The target is shikimate kinase from Pseudomonas: MAYRIHILGAAGAGTTSLGRALAERLNVAYFDSDDFYWQQTSEPFTVARLRDERTRLLLEQSSGLEGWVVSGSLCGWGDAMIPQFTHVVFLRVDPQIRLNRLRRREVQRYGERILPGGSRHENSVAFLAWAARYDDGNHSLRSLRRHESWLKPLTCPVIRLDSTHHSVAALVNQLMPLLSPSAAK

The starting minibinder: QEEELTLKLDENPELFEDILDIAEMVFEKFMEIDDDDDDDDEAYEKQKNSKSKFRDEDGDEFSISSEALIKLYILYVLEGEEALQGKKITVTR

The predicted pose of the binder on its target:
């Protein structure tokens, strides 16, 4: 049985870790959407590819494979992949827990530099405000509203998981019976 | 040869949406790269000097620096879409 699976979710939800673990469990190729979004340069994540180039590369590299997992958002550029999906996994995490984790990470990394007058204050305020926007449904590429709108017209199974209190291994174990052709009946 | 141009964001609404989408992605990754505390200023300057490519309605390609995208996106996040009304951004072709 060929499996062609897309995994998406908020920053900090664990989609990359789940995608890698699931691809390993299924013995299929793993793709990170970031590898197609960004040109491979000496400074990573600095030069975005043109939208049609991202799509073309992903289609080319997935072509002819028996199965694969791609993690990361394809919203706004990857719709040509939709006919190939056998399953989509939408990974959620409790919004308050996600935001609290991100706040704690900012304190751990930067300490007092995030306080008013500190060298990282404006950046940290903007980062946490951006992270909070996922749940409020505004017009960003990476928002709950944008992801739900993108999921709505899909005809393949959409599996919704919550990573809040589960290890990657536990999430893979939850997924495996749902990916079975017997379960799909 | 490259030339610098100024785009009025009001006059290019579909291109503006593309610019915001890429600016969000640049911003997110920029915040991830700053995990390395020891050389923050050097890494920050290198990333700010890189650029992203865009295509206008006529198919012409242009670039915008990461610095300009990050500044635009911070303004958008902190002050909202209306803060961007009438704003211009420098591009190169």
């Amino acid at each position: 049985m060929a499996y062609r699976i897309h995994i998406l979710g908020a920053a900090g939800a664990g989609t990359t870790s789940l995608g890698r673990a699931l691809a390993e469990r299924l013995n299929v190729a793993y793709f990170d959407s970031d590898d197609f979004y960004w040109q491979q340069t000496s400074e990573p994540f600095t030069v975005a590819r043109l939208r049609d180039e991202r799509t073309r590369l992903l289609l080319e590299q997935s072509s002819g494979l028996e199965g694969w997992v791609v993690s990361g958002s394809l919203c706004g550029w990857g719709d040509a992949m939709i006919p190939q999906f056998t399953h989509v996994v939408f990974l959620r995490v409790d919004p308050q827990i996600r935001l609290n984790r991100l706040r704690r990470r900012e304190v751990q990394r930067y300490g007092e530099r995030i306080l008013p007058g500190g060298s990282r204050h404006e950046n940290s305020v903007a980062f946490l405000a951006w992270a909070a926007r996922y749940d409020d449904g505004n017009h960003s590429l990476r928002s709950l509203r944008r992801h739900e709108s993108w999921l709505k017209p899909l005809t393949c199974p959409v599996i919704r998981l919550d990573s809040t209190h589960h290890s990657v291994a536990a999430l893979v174990n939850q997924l495996m019976p749902l990916l079975s052709p017997s379960a799909a009946k | 040869q490259e030339e610098e141009l100024t785009l009025k964001l009001d006059e290019n609404p579909e291109l503006f949406e593309d610019i915001l989408d890429i600016a969000e992605m640049v911003f997110e990754k920029f915040m991830e790269i700053d995990d390395d505390d020891d050389d923050d200023d050097e890494a920050y300057e290198k990333q700010k000097n890189s650029k992203s490519k865009f295509r206008d309605e006529d198919g012409d390609e242009f670039s915008i620096s990461s610095e300009a995208l990050i500044k635009l996106y911070i303004l958008y996040v902190l002050e909202g879409e209306e803060a961007l009304q009438g704003k211009k951004i420098t591009v190169t072709r």

All structures and effects described here are computed predictions rather than measurements, and real binding may differ.

## Variant 1: V26P/R55F

In the starting design, our first reference, V26 in helix 1 rests on target W38, and R55 in strand 2 lies against target L50. With V26P/R55F, predicted binding is much weaker.

The binder can no longer be placed reliably, so there are no new contacts to inspect. Proline lacks the backbone NH that a helix needs and may distort helix 1, although R55F could contribute too.

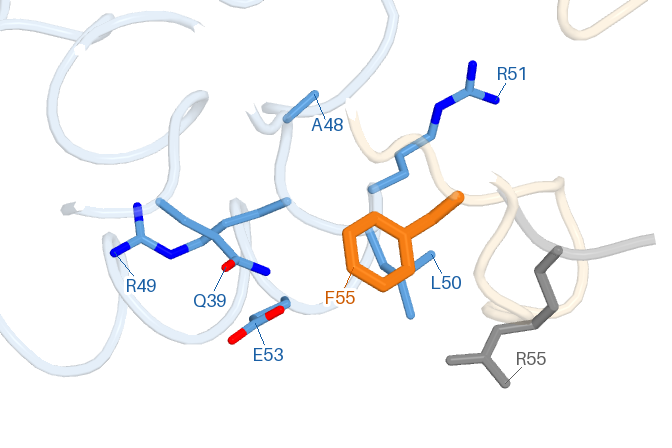
R55F overlaid on the reference pose near target R49, L50 and R51, with the old side chain gray, the new one orange and target residues blue. These views use one predicted model apiece and draw its polar contacts as dashes; the text follows the consensus of the predictions, so the two can differ.

## Variant 2: E32F/Y73F

Binder E32, in helix 1, has no steady partner, while Y73 in helix 3 leans on target W130. E32F/Y73F is expected to help, and it becomes the reference.

F32 settles against target R105 and F127, and F73 reaches target L141 as well as W130. The binder backbone also gains hydrogen bonds to target R105 and R109. Added packing and these bonds may explain the gain, but neither mutation can be credited alone.

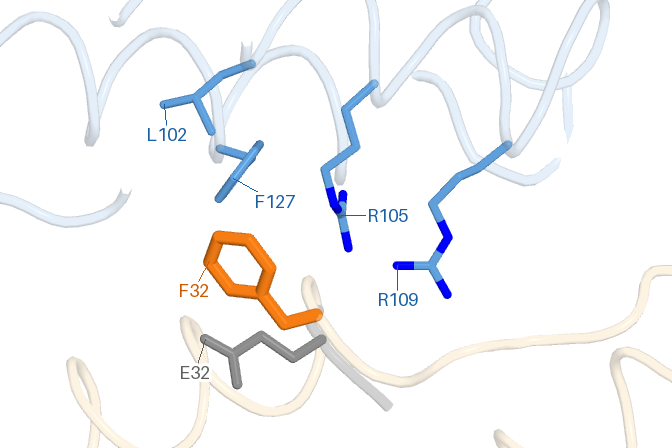
E32F among target L102, R105, R109 and F127.

## Variant 3: K51I/S52Q

K51I/S52Q alters neighbors in strand 2 that only graze a target loop, K51 at T46 and V47, and S52 at T46 and A48. The pair is predicted to stabilize the complex and is carried forward.

I51 remains marginal, but Q52 hydrogen-bonds to the backbone of target T46 and A48. Glutamine's longer side chain probably brings its amide to groups that serine cannot reach.

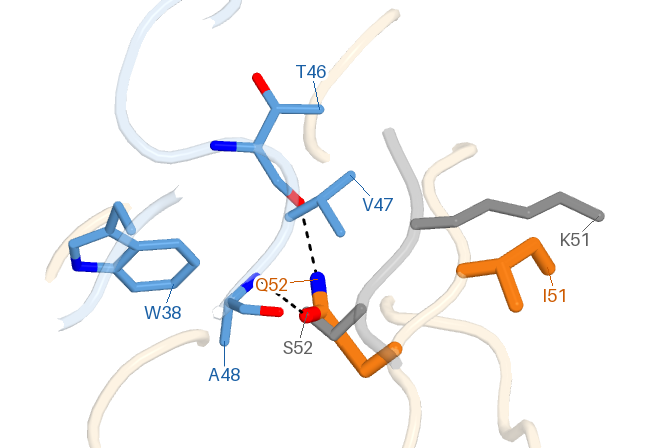
S52Q and K51I beside target W38, T46, V47 and A48.

## Variant 4: Q47I/Q52V

Binder Q47, in helix 2, hydrogen-bonds to the backbone of target P44 and F45, as Q52 does at target T46 and A48. Predicted binding is weaker with Q47I/Q52V, so both glutamines stay.

I47 has no steady contact, V52 merely rests on target A48, and the binder shifts. These hydrocarbon side chains cannot form hydrogen bonds, which likely loosens the hold on the loop.

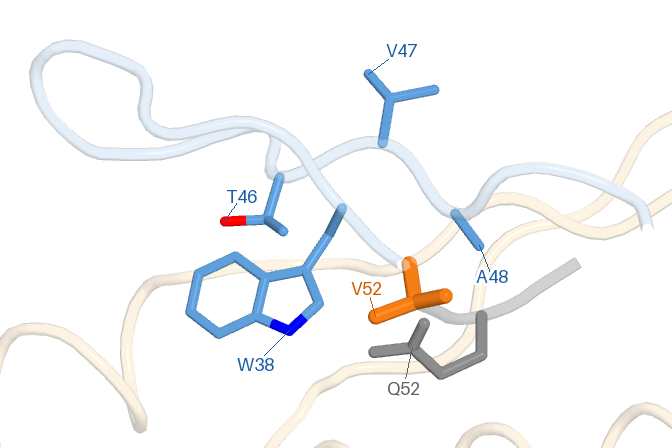
Q52V near target W38, T46, V47 and A48.

## Variant 5: K29R/M31D

In helix 1, K29 forms a salt bridge with target D34 and lies across W38 and F45, while binder M31 sits against target N123 and F127. K29R/M31D leaves predicted binding about the same, and the reference stands.

R29 preserves lysine's contacts. D31 trades packing for salt bridges with target R109 and R120, but comes close to the negative target E106. The gains and costs may cancel.

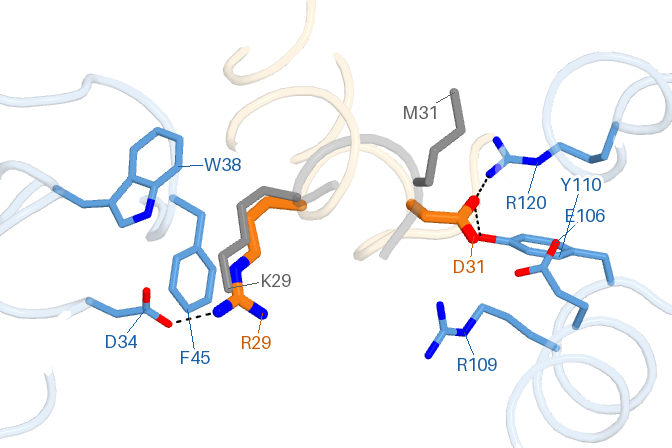
M31D and K29R with target D34, W38, F45, E106, R109 and R120.

## Variant 6: F30Y/F32K

Binder F30 skims target R120 and N123, and F32, also in helix 1, now leans on target R109. F30Y/F32K is expected to make little difference and is not kept.

Y30 finds no steady partner and K32 hardly meets target R109, while binder E17 gains a salt bridge with target R146. Phenylalanine thus seems dispensable at position 32, despite its presence in variant 2.

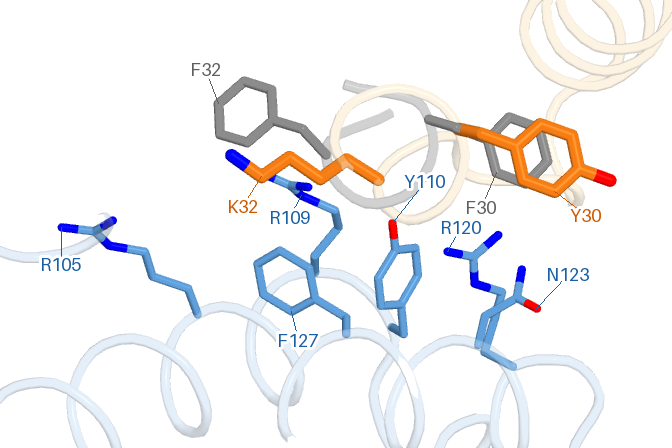
F32K and F30Y near target R105, R109, R120, N123 and F127.

## Variant 7: D18E/L20F

D18E/L20F enlarges two helix 1 residues: D18, which pairs with target R51, and L20, which brushes target S140. Predicted binding is essentially unchanged, and the reference is retained.

E18 makes the same salt bridge, and F20 is as peripheral as leucine. Extra size apparently adds little when it creates no new interaction.

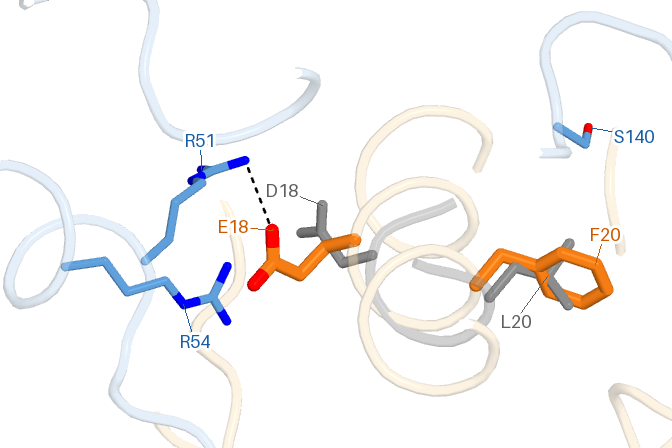
D18E and L20F with target R51, R54 and S140.

## Variant 8: E24I/Q52F

E24, in helix 1, nestles among target W130, L141 and R142, hydrogen-bonding to W130 and the R142 backbone. Binder Q52 holds the backbone of target T46 and A48. E24I/Q52F is predicted to destabilize the complex severely and is discarded.

I24 touches only target W130, F52 lies against target W38, T46 and A48, and the pose moves. Nonpolar contact probably cannot make up for losing hydrogen bonds at both sites.

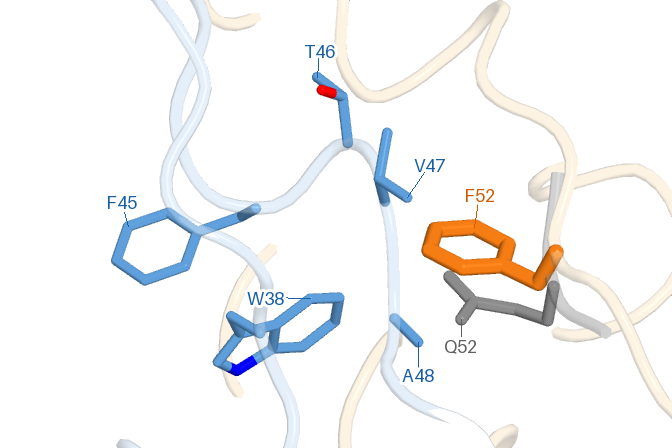
Q52F beside target W38, F45, T46 and A48.

## Variant 9: I22Y/Y44L

Binder I22, in helix 1, lightly touches target Y37 and R54, and Y44 in helix 2 just reaches target R120. I22Y/Y44L is expected to hurt, so the reference holds.

Y22 contacts target A48 and hydrogen-bonds to R54, while binder L44 stays marginal. These added contacts do not explain the decline.

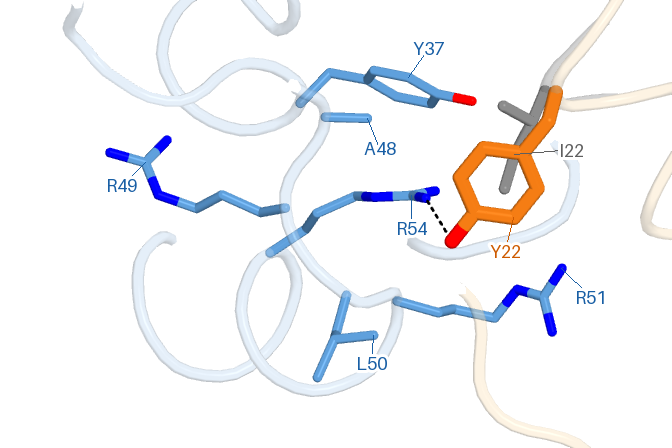
I22Y among target Y37, A48, R51 and R54.

## Variant 10: E24M/F30Q

E24M/F30Q replaces the helix 1 glutamate bonded to target W130 and R142, along with the phenylalanine skirting target R120 and N123. Predicted binding holds about level, and neither mutation is adopted.

M24 loses the hydrogen bonds but still fits against target W130, L141 and R142, and binder Q30 remains peripheral. Binder E14 and E17 gain salt bridges as D21 loses one. Comparison with variant 8 suggests that position 24 can do without hydrogen bonds, and that the trouble there lies in isoleucine's branched shape, in Q52F, or in both.

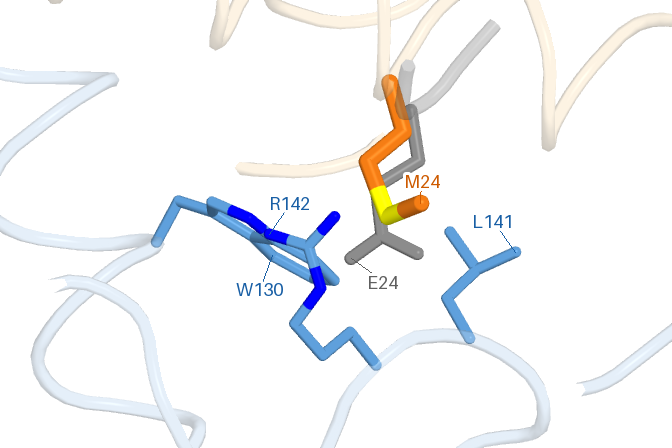
E24M with target W130, L141 and R142.

## Variant 11: Q52M/R55K

In strand 2, Q52 bonds to the backbone of target T46 and A48, while R55 rests on target L50 and pairs with target D52. Q52M/R55K gives weaker predicted binding and is dropped.

M52 meets target W38 and A48 without hydrogen bonds, and binder K55 keeps the packing but loses the salt bridge. The pose shifts, as in variants 4 and 8, suggesting that Q52 helps position the binder.

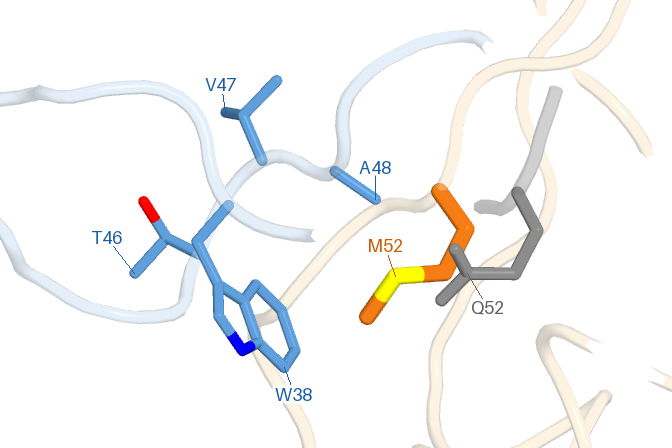
Q52M near target W38, T46, V47 and A48.

## Variant 12: F27Y/E61P

F27, in helix 1, sits on a hydrophobic patch of target A126, F127 and W130. Binder E61, in strand 3, scarcely reaches target L50. Predicted binding is far weaker for F27Y/E61P, which is set aside.

Y27 hydrogen-bonds to the backbone of target N123 and F127 but leaves W130, and binder P61 has no steady contact. The hydroxyl may pull the ring out of place, or proline may disturb the strand.

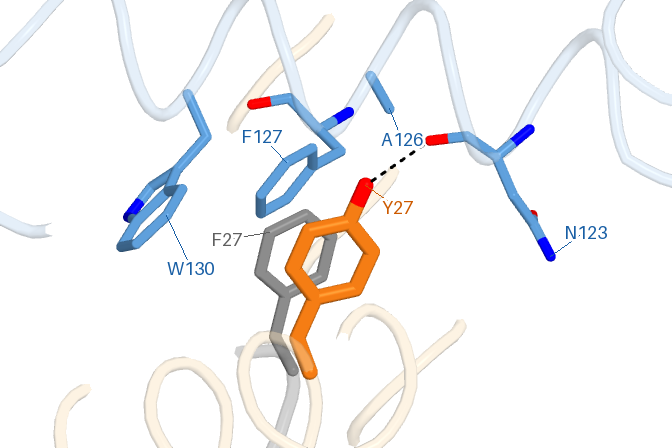
F27Y among target N123, A126, F127 and W130.

## Variant 13: E28R/E61K

E28R/E61K reverses two charges. E28 in helix 1 lies on target W130 and pairs with R142, whereas binder E61 only grazes target L50. The change is expected to hurt greatly and is not kept.

No dependable pose emerges. Repulsion between binder R28 and target R142 is a plausible cause. However, both variants altering E61 fare very poorly, so that residue may matter more than its contacts imply.

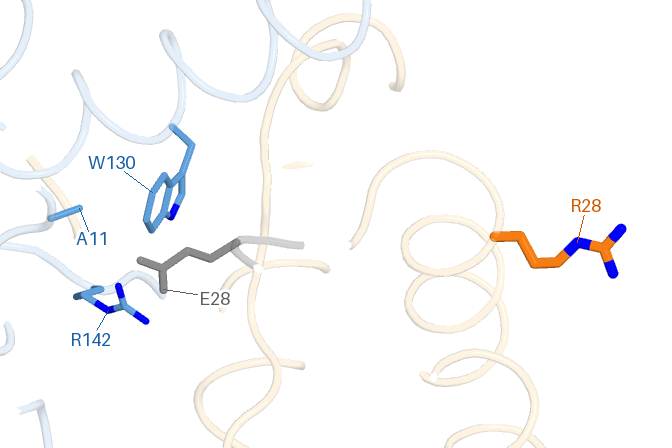
E28R overlaid on the reference pose near target A11, W130 and R142.

## Variant 14: L20Q/F27L

In helix 1, L20 brushes target S140, and F27 covers target A126, F127 and W130. L20Q/F27L is predicted to destabilize the complex, leaving the reference in place.

Q20 gains a hydrogen bond to the target H139 backbone, and L27 keeps phenylalanine's partners. Yet binder E24 loses its hydrogen bond to target W130, and E28 its salt bridge with target R142. The smaller leucine may seat the helix differently, though Q20 could also be responsible.

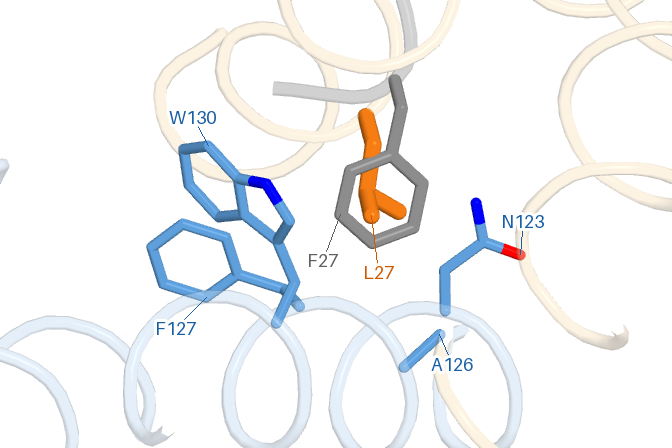
F27L with target N123, A126, F127 and W130.

## Variant 15: D21S/V26N/D35I/V77I

In helix 1, D21 pairs with target R146 and V26 skims target W38. Binder D35, in a loop, grazes target Y110 and R113, and V77 in helix 3 rests on target A129 and W130. With D21S/V26N/D35I/V77I, predicted binding is much weaker, and all four mutations are dropped.

S21 swaps the salt bridge for a hydrogen bond to target Y37, I77 moves to target R133, and binder N26 and I35 make little contact. Lost charge pairing, displaced packing and asparagine's low helix propensity could all contribute.

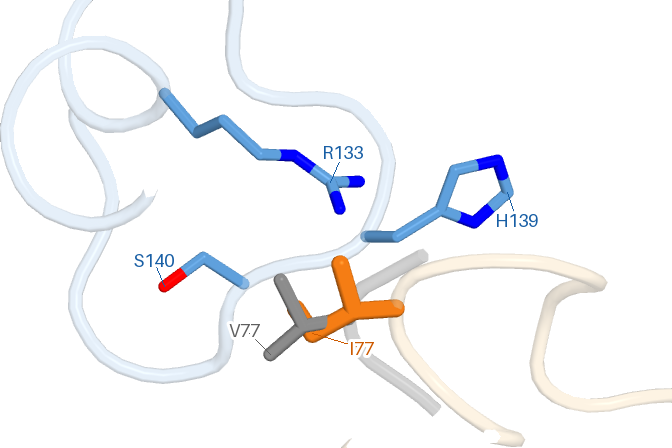
V77I near target R133, H139 and S140, with the reference binder overlaid on the variant's pose.

## Variant 16: M25W/D34R

Binder M25, in helix 1, lies against target Y37 and W38, and the binder's loop residue D34 just touches target R109. M25W/D34R is expected neither to help nor to hurt, so the reference stays.

W25 keeps both aromatic partners and adds target D34, while binder R34 approaches the like-charged target R113. Position 25 seems to have room for a large ring, though repulsion at R34 could mask a benefit.

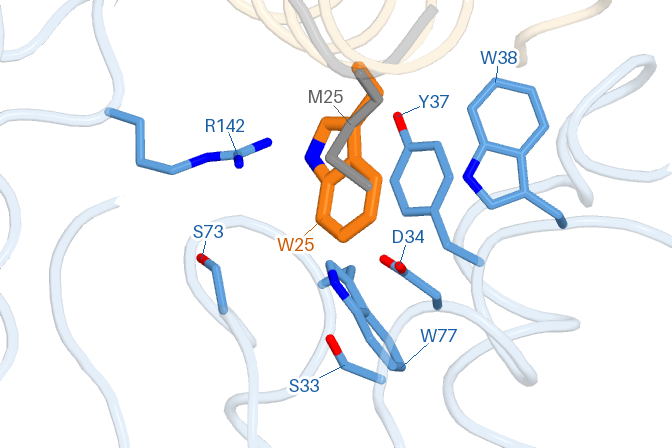
M25W beside target D34, Y37, W38 and R142.

## Variant 17: K29R/F32M/K53T/I74K

In helix 1, K29 contacts target D34, W38 and F45, and F32 leans on target R109. K53 in strand 2 brushes target L50, and I74 in helix 3 sits on target A126. Predicted binding is stronger with K29R/F32M/K53T/I74K, which becomes the reference.

R29 stays on target W38 and F45 without the salt bridge, M32 reaches target F127, and K74 hydrogen-bonds to target N123. Binder T53 remains marginal. Elsewhere, binder E17 and D18 gain salt bridges with target R146 and R54. A better overall fit is plausible, but no single mutation can claim it.

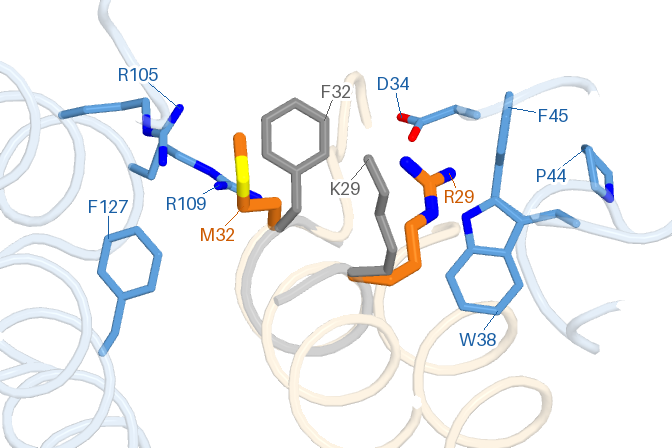
K29R and F32M with target D34, W38, F45, R109 and F127.

## Variant 18: D21E/I22L

In helix 1, D21 now hydrogen-bonds to target Y37, touches L141 and pairs with R142. Binder I22 rests on target Y37 and A48. D21E/I22L is expected to hurt and is not adopted.

E21 turns to target R51 and R54, and L22 exchanges target A48 for W38. Binder E17 and D18 lose their newly gained salt bridges. The longer acid may compete with D18 for target R54, so even a conservative mutation could upset a charge network.

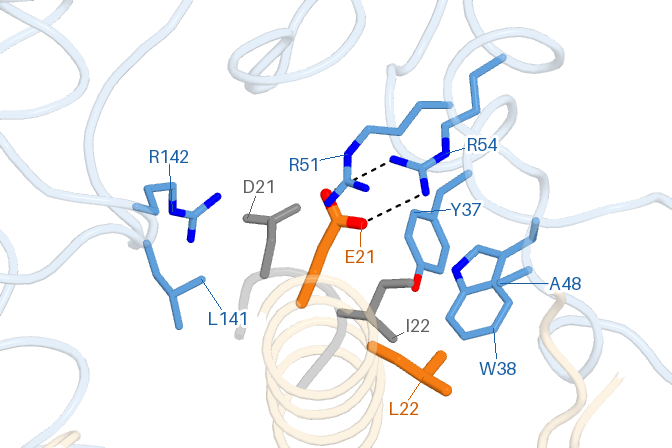
D21E and I22L among target Y37, W38, A48, R51, R54 and R142.

## What the predictions favor

The best design is variant 17, with far stronger predicted binding than the start and a confidently modelled interface. Relative to the start, it carries K29R/E32M/K51I/S52Q/K53T/Y73F/I74K.

Its sequence: QEEELTLKLDENPELFEDILDIAEMVFERFMMIDDDDDDDDEAYEKQKNSIQTFRDEDGDEFSISSEALIKLFKLYVLEGEEALQGKKITVTR

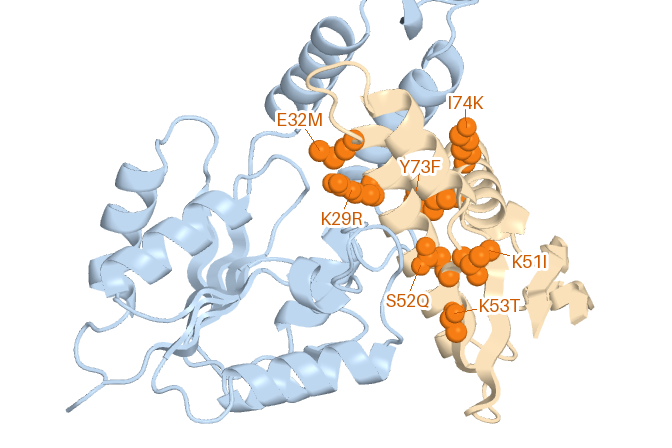
The final complex, with the target pale blue, the binder pale orange and side chains that differ from the start as orange spheres.

Helix 1 carries most of the interface. The predictions favor acids at binder positions 14, 17, 18 and 21, facing target R51, R146, R54 and R142 respectively. They also favor nonpolar surface against the target's aromatic residues: binder I22, M25, V26 and the long side chain of R29 cover target Y37, W38 and F45, while binder F27, M31, M32, F73 and V77 gather around target F127 and W130. Position 24 accepts glutamate or methionine, both long enough to fit between target W130 and R142.

Along the target loops, hydrogen-bonding side chains are preferred. The clearest case is glutamine at 52, reaching the backbone of target T46 and A48, joined by binder Q47 at target T46 and binder Y76 at target N138 to S140.

Since mutations come in groups, the warnings are inferences. The predictions disfavor nonpolar replacements for Q52, proline within a helix or strand, and charge reversal at E28 and E61. They also argue for keeping D21, I22 and F27, where even close chemical relatives accompany weaker predicted binding.